# Reshaping a minibinder against a Nocardioides cation efflux protein

The target is a putative cation efflux system protein from Nocardioides, possibly just one domain of it.

Target sequence: MLDAQYLRLRWIGHRISAEAGILVDADLNLDTAHNIAHDVENRLFNDIPMLSGATIHVSPLPPVCRGKSNRTVHVG

Starting binder, 81 residues: GERTLEVEFYADPRKGRLTLTIRAGDRVYTRRFKLKSPKGFDILIAFAARIARAGPPAFAKAAKSAEESEWDRLLEKILAD

Here is the predicted structure of the unmutated complex.
């Protein structure tokens, strides 16, 4: 159901900035997709030491983006 | 400060394959793994956490080496089960 497309970590001094792309079922409603993105963000902060920021990009699975841009969900 | 380490995991879920790219100084190292589990994200986080705990100093020696075997040995140590 949830799958990862990528996870990138960049060190800035002693801190880490993370960016992740996740793939969710295309049939999920927006509230569920938002909650999944929020859970991913929480897991990154809980598990990766020195993490100071994270951005989660959400895309449908299977890829329905036929050369189009990914959809992005930001958790505030 | 300047960036000293960048790590990227990219998953191909159709192939069950993970590509790890590490940029340390002027060196770029790439390694591919087979993923036998549908829980690719859990593996990404576990690997990322282990690398983050090791931190940039752990990669300093490998970044100066011309030999990819130095990188292989380091990652084996860091990512060991």
């Amino acid at each position: 159901m949830l799958d990862a497309q990528y996870l990138r970590l960049r060190w800035i001094g002693h801190r880490i900035s993370a960016e992740a792309g996740i793939l969710v079922d295309a049939d999920l409603n927006l509230d569920t997709a938002h909650n999944i993105a929020h859970d991913v963000e929480n897991r990154l902060f809980n598990d990766i030491p020195m993490l100071s920021g994270a951005t989660i990009h959400v895309s449908p699975l299977p890829p329905v983006c036929r050369g189009k841009s990914n959809r992005t969900v930001h958790v505030g | 400060g300047e960036r000293t380490l960048e790590v990227e995991f990219y998953a191909d879920p159709r192939k069950g394959r993970l590509t790890l790219t590490i940029r340390a100084g002027d060196r770029v190292y790439t390694r591919r793994f087979k993923l036998k589990s549908p829980k690719g994200f859990d593996i990404l986080i576990a690997f990322a956490a282990r690398i983050a705990r090791a931190g940039p100093p752990a990669f300093a020696k490998a970044a100066k080496s011309a030999e990819e075997s130095e990188w292989d040995r380091l990652l084996e140590k860091i990512l060991a089960d």

The site combines a target strand running through Gln5, Leu7, Leu9 and Trp11, a helical face bearing Val40, Arg43, Leu44 and Asp47, and the loop at Pro49. The starting binder paired its first strand with the target's and laid its first helix alongside.

All structures and binding outcomes here were computed, not measured. Each candidate was built on and compared with the baseline, the best design up to that point. Substitutions always refer to the binder.

## Leu5→Val + Phe41→His + Leu44→Phe + Ile45→Val

With these substitutions applied, binding was presumably greatly reduced. No reliable complex emerged. Four hydrophobic contacts had changed together, including Leu44 against target Leu7 and Ile45 against the target helix, so none could be singled out.

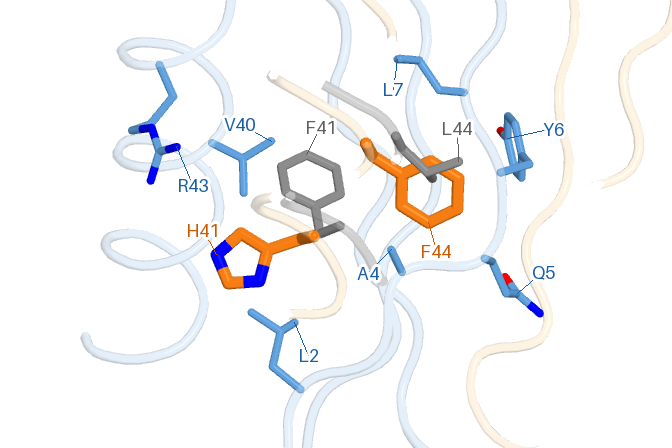
Leu44→Phe and Phe41→His near target Ala4, Leu7 and Val40, with old side chains gray, new ones orange and target residues blue. Each close-up shows one of several predicted models, with close polar atoms joined by dashes; the text goes by what most predictions agree on, which may be fewer bonds.

## Leu5→Trp + Phe9→Trp + Arg14→Ile + Ala52→Phe

According to the prediction, this set made the binder worse at holding the target. The strand slipped two residues, pairing binder position 9 with target Leu9 instead of Leu7. Phe52 left target Pro49 for Leu9, Trp11 and Ile16. The added bulk may not have fitted the original register.

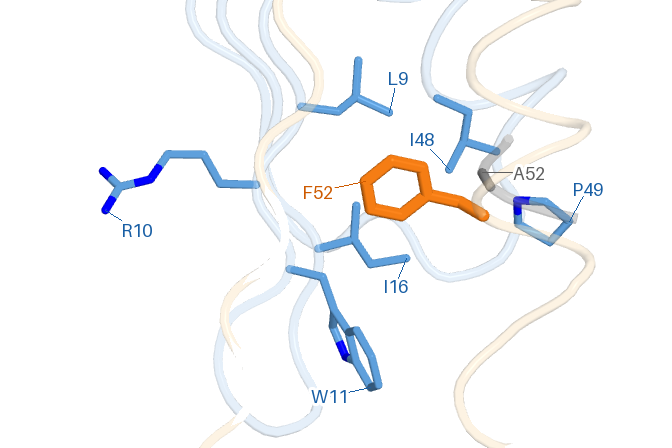
Ala52→Phe beside target Leu9, Trp11 and Ile16.

## Ala48→Glu + Pro56→Val

As a result of this pair, predicted affinity fell sharply. The binder could not be placed reliably. Ala48 had grazed target Leu7, Leu9 and Ile48, probably a costly place to bury a carboxylate, and Pro56 had rested against target Trp11.

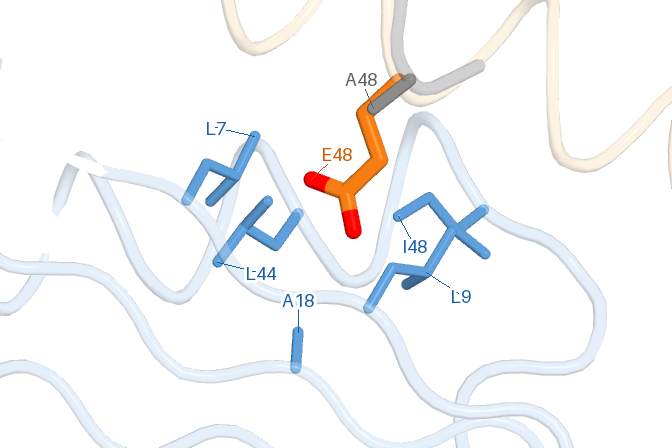
Ala48→Glu among target Leu7, Leu9 and Ile48.

## Glu6→Leu + Phe41→Lys + Asp42→Glu + Leu44→Lys

With these changes, binding was presumably far weaker. No trustworthy docking remained. Lysines replaced the hydrophobes facing target Ala4, Val40 and Leu7, plausibly putting charge on a greasy surface near target Arg43.

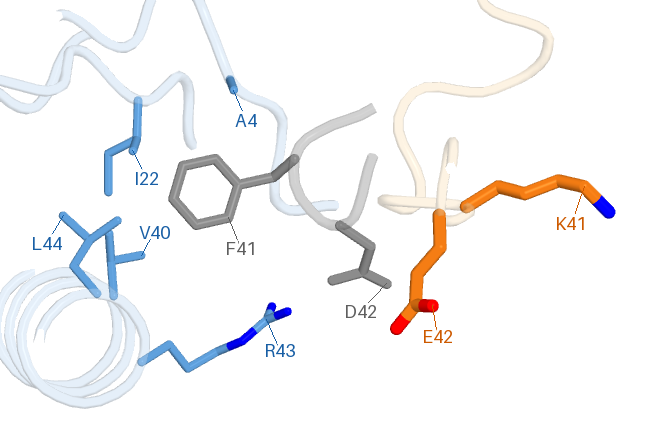
Phe41→Lys and Asp42→Glu near target Val40 and Arg43, with the variant laid onto the earlier pose.

## Arg14→Tyr + Ala52→Gly

The prediction made this binder worse at holding the target. Position 14 had no lasting contact either way, while Gly52 gave up target Pro49 and only brushed Trp11 and Ile16. Losing the methyl probably cost both packing and helix stability.

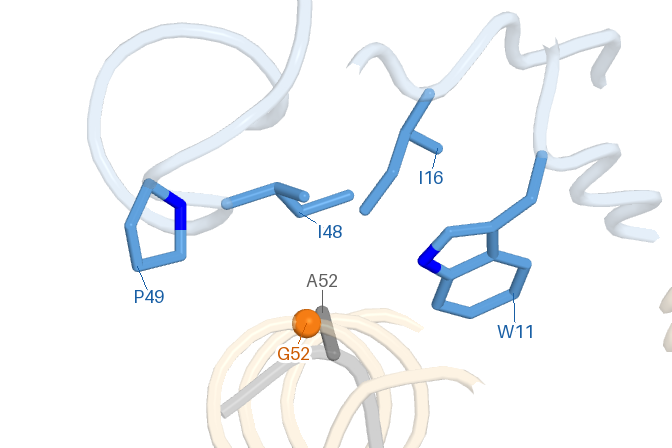
Ala52→Gly near target Trp11, Ile16 and Pro49.

## Phe41→Leu + Glu67→Arg

Predicted affinity increased, and this candidate became the baseline. Leu41 kept target Ala4 but lost Val40, and position 67 stayed out of contact. Leucine may fit more comfortably, though the contacts did not explain the gain.

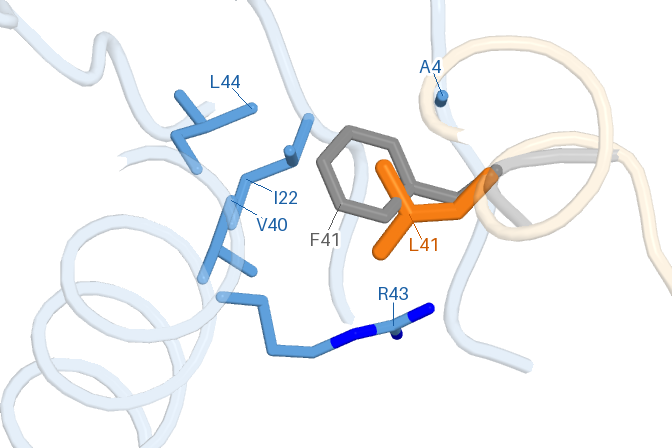
Phe41→Leu beside target Ala4 and Val40.

## Phe9→Val + Leu41→Met

With this pair applied, binding was presumably much reduced. Yet Val9 kept the backbone hydrogen bond to target Leu7, and Met41 reached both target Ala4 and Val40. The contacts left the loss unexplained.

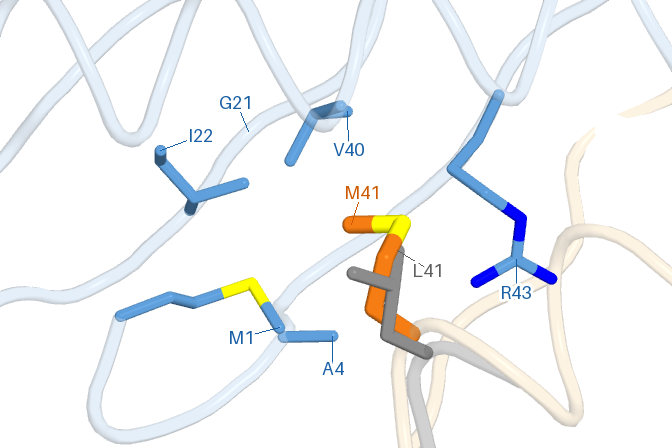
Leu41→Met beside target Ala4 and Val40.

## Phe9→Tyr + Pro56→Ala

According to the prediction, the binder held the target less well. The register slipped again, with Tyr9 pairing to target Leu9. Both Ala56 and binder Leu5 lost target Trp11, suggesting that enclosing this indole helped set the pose.

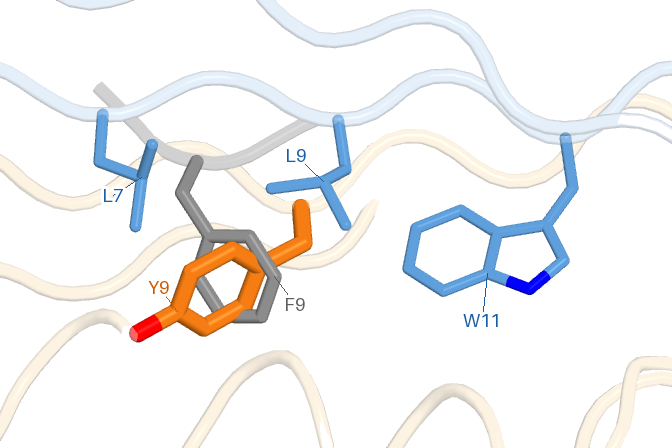
Phe9→Tyr near target Leu7, Leu9 and Trp11, with the old binder laid onto the new pose.

## Glu8→Gln + Ile51→Glu

These substitutions cut predicted affinity steeply. No dependable pose was found. Glutamine could not replace the Glu8 salt bridge to target Arg8, and Glu51 put charge where isoleucine had skimmed target Trp11. Either could have been responsible.

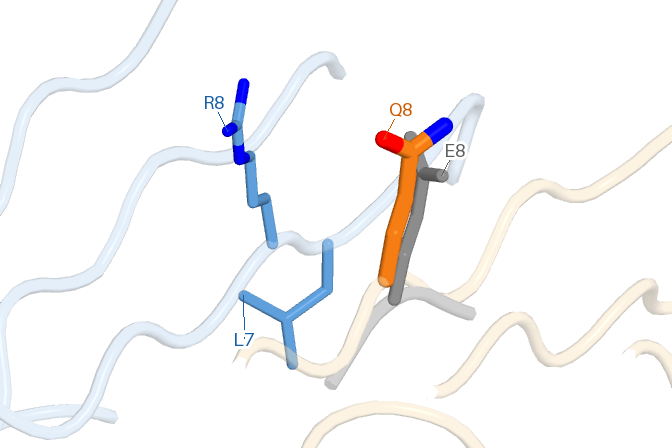
Glu8→Gln beside target Leu7 and Arg8.

## Leu5→Phe + Leu41→Phe + Asp42→Ala + Ala52→Leu

Here binding was presumably greatly weakened. In a shifted pose, Phe41 spread onto target Ala20 and Ile22, and Leu52 traded target Pro49 for Leu9 and Ile16. This new packing apparently could not offset losing the salt bridge to target Arg43 and the backbone bond between position 5 and target Trp11.

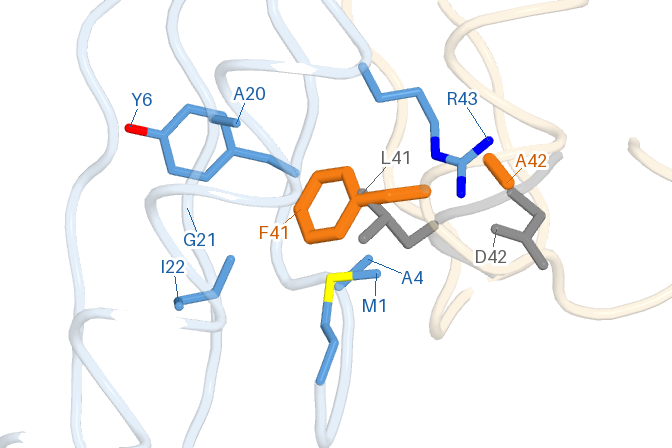
Leu41→Phe and Asp42→Ala near target Ala4, Ile22 and Arg43.

## Glu8→Asp + Ala52→Arg

The model made this binder far worse at holding the target. Asp8 still bridged to target Arg8, while Arg52 added target Ile16, Ile48 and a hydrogen bond to the Pro49 backbone. Desolvating arginine in that nonpolar corner may have cost more than it returned.

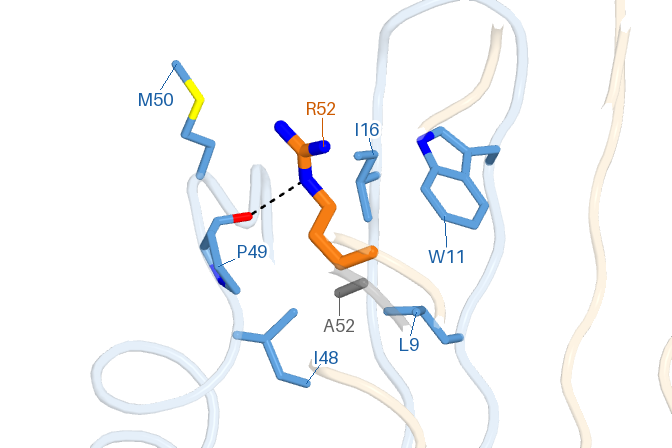
Ala52→Arg among target Ile16, Ile48 and Pro49.

## Pro13→Arg + Gly40→Pro

As a result of this pair, predicted affinity rose, giving a new baseline. Pro13 had only grazed target Asp3, whereas Arg13 lay against it and formed a salt bridge. Pro40 remained peripheral but may have stiffened the binder helix, and Leu41 regained target Val40. The two contributions could not be separated.

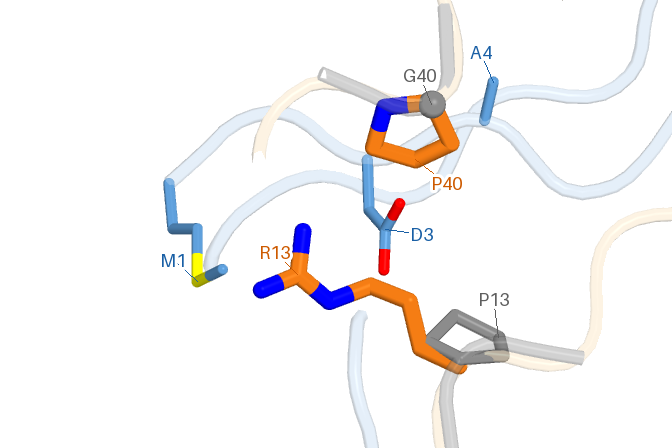
Pro13→Arg and Gly40→Pro near target Asp3 and Ala4.

## Glu6→Asp + Arg14→Ile

With these substitutions applied, binding was presumably maintained, and the baseline stayed. The shorter Asp6 lost the salt bridge that Glu6 had by then made to target Arg10, suggesting that it was dispensable. Ile14 made no persistent contact.

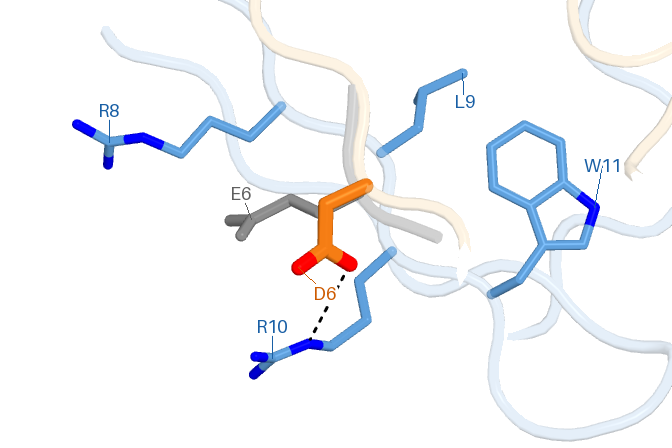
Glu6→Asp near target Arg8, Arg10 and Trp11.

## Phe9→Tyr + Arg53→Gln

According to the prediction, this binder held the target far less well. Tyr9 kept the original pairing with target Leu7, so tyrosine did not invariably shift the register. Gln53 largely lost arginine's packing against target Pro49, a possible cause, although the added hydroxyl remained suspect too.

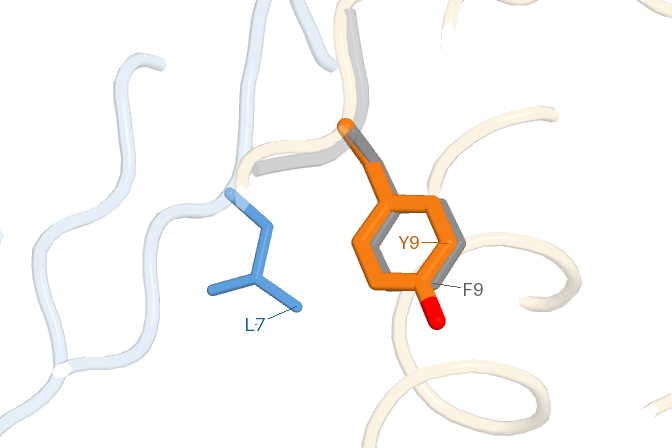
Phe9→Tyr beside target Leu7.

## Leu5→Glu + Arg13→Pro + Leu41→Arg + Ala52→Gly

Predicted affinity dropped drastically. No credible complex formed. The set removed the partner of target Asp3 and the methyl against Pro49, and placed charges against target Trp11 and the Leu2, Ala4 and Val40 patch, all plausible liabilities.

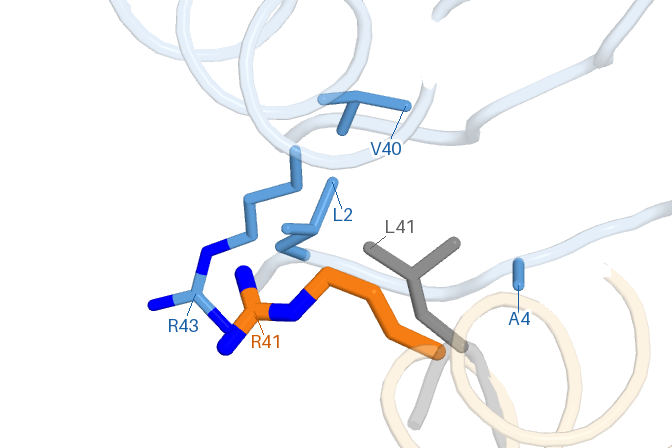
Leu41→Arg near target Leu2, Ala4, Val40 and Arg43.

## Tyr10→Arg + Ala11→Ile + Pro57→Asp + Ser65→Thr

With this set applied, binding was presumably enhanced, and it became the baseline. Ile11 kept the backbone bond to target Gln5 and added packing against Ala4. Binder Arg10 exchanged target Gln5 for Tyr6, despite the like charge of target Arg8 nearby. Positions 57 and 65 stayed out of contact, and Glu6 lost its salt bridge. Better packing at the strand's end was a plausible, unproven explanation.

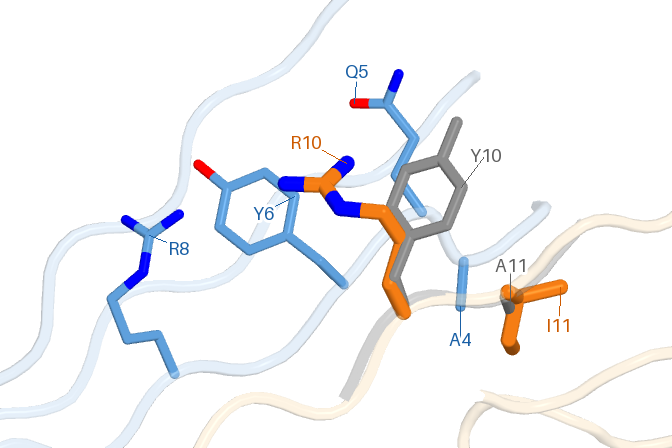
Tyr10→Arg and Ala11→Ile near target Ala4, Gln5, Tyr6 and Arg8.

## Leu5→Val + Ala49→Ser

The prediction left the binder no better or worse at holding the target, so neither substitution was kept. Val5 preserved both leucine's contacts with target Trp11, hinting that the very first candidate had suffered from its helix substitutions. Ser49 gained a hydrogen bond to the target Asp47 backbone, while binder Val7 lost Trp11.

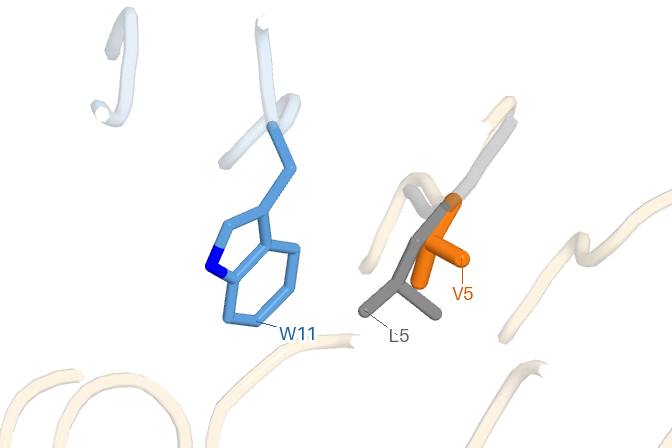
Leu5→Val beside target Trp11.

## Ala52→Lys + Pro56→Asn

As a result of this pair, predicted affinity decreased greatly. Lys52 reached target Ile16 and Met50 and hydrogen-bonded to the Pro49 backbone, while Asn56 added a hydrogen bond to target Trp11. These bonds probably did not repay burying polar groups.

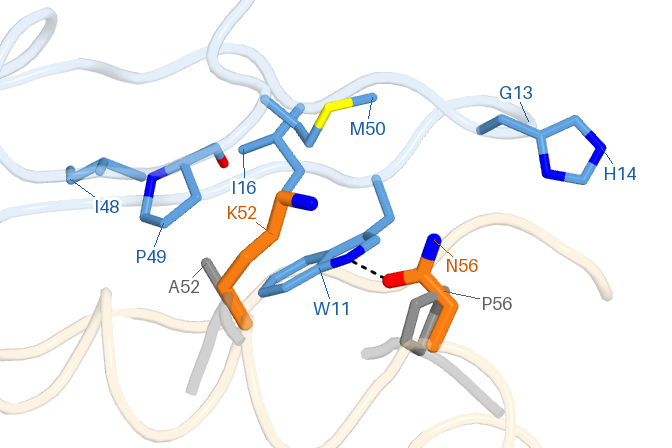
Ala52→Lys and Pro56→Asn near target Trp11, Ile16 and Pro49.

## The resulting design and what the target wants

The best design carried Tyr10→Arg + Ala11→Ile + Pro13→Arg + Gly40→Pro + Phe41→Leu + Pro57→Asp + Ser65→Thr + Glu67→Arg. It was predicted to bind far better than the start, with a confidently modelled interface.

Final sequence: GERTLEVEFRIDRRKGRLTLTIRAGDRVYTRRFKLKSPKPLDILIAFAARIARAGPDAFAKAAKTARESEWDRLLEKILAD

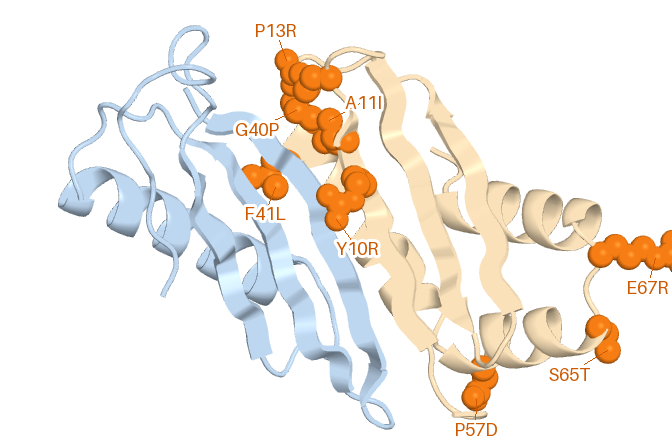
The final complex, with the target pale blue, the binder pale orange and side chains differing from the start as orange spheres.

The predictions favored a strand held in register, with binder positions 5, 7, 9 and 11 paired to target Trp11, Leu9, Leu7 and Gln5. They favored leucine or valine at 5, phenylalanine at 9 and isoleucine at 11, with binder Val7, Ile51 and Pro56 helping to enclose target Trp11.

On the binder helix, the preferred side chains were leucine at 41 and 44, isoleucine at 45, and alanine at 48 and 52, with Arg53 against target Pro49. Binder Glu8, Arg13 and Asp42 complemented target Arg8, Asp3 and Arg43, while positions 6, 14 and 49 seemed more forgiving.

Since substitutions always came in groups, these preferences are inferences. The predictions argued against charge on the hydrophobic face, against replacing Phe9 or Pro56, and against either enlarging Ala52 or trimming it to glycine, even when the change brought extra contacts.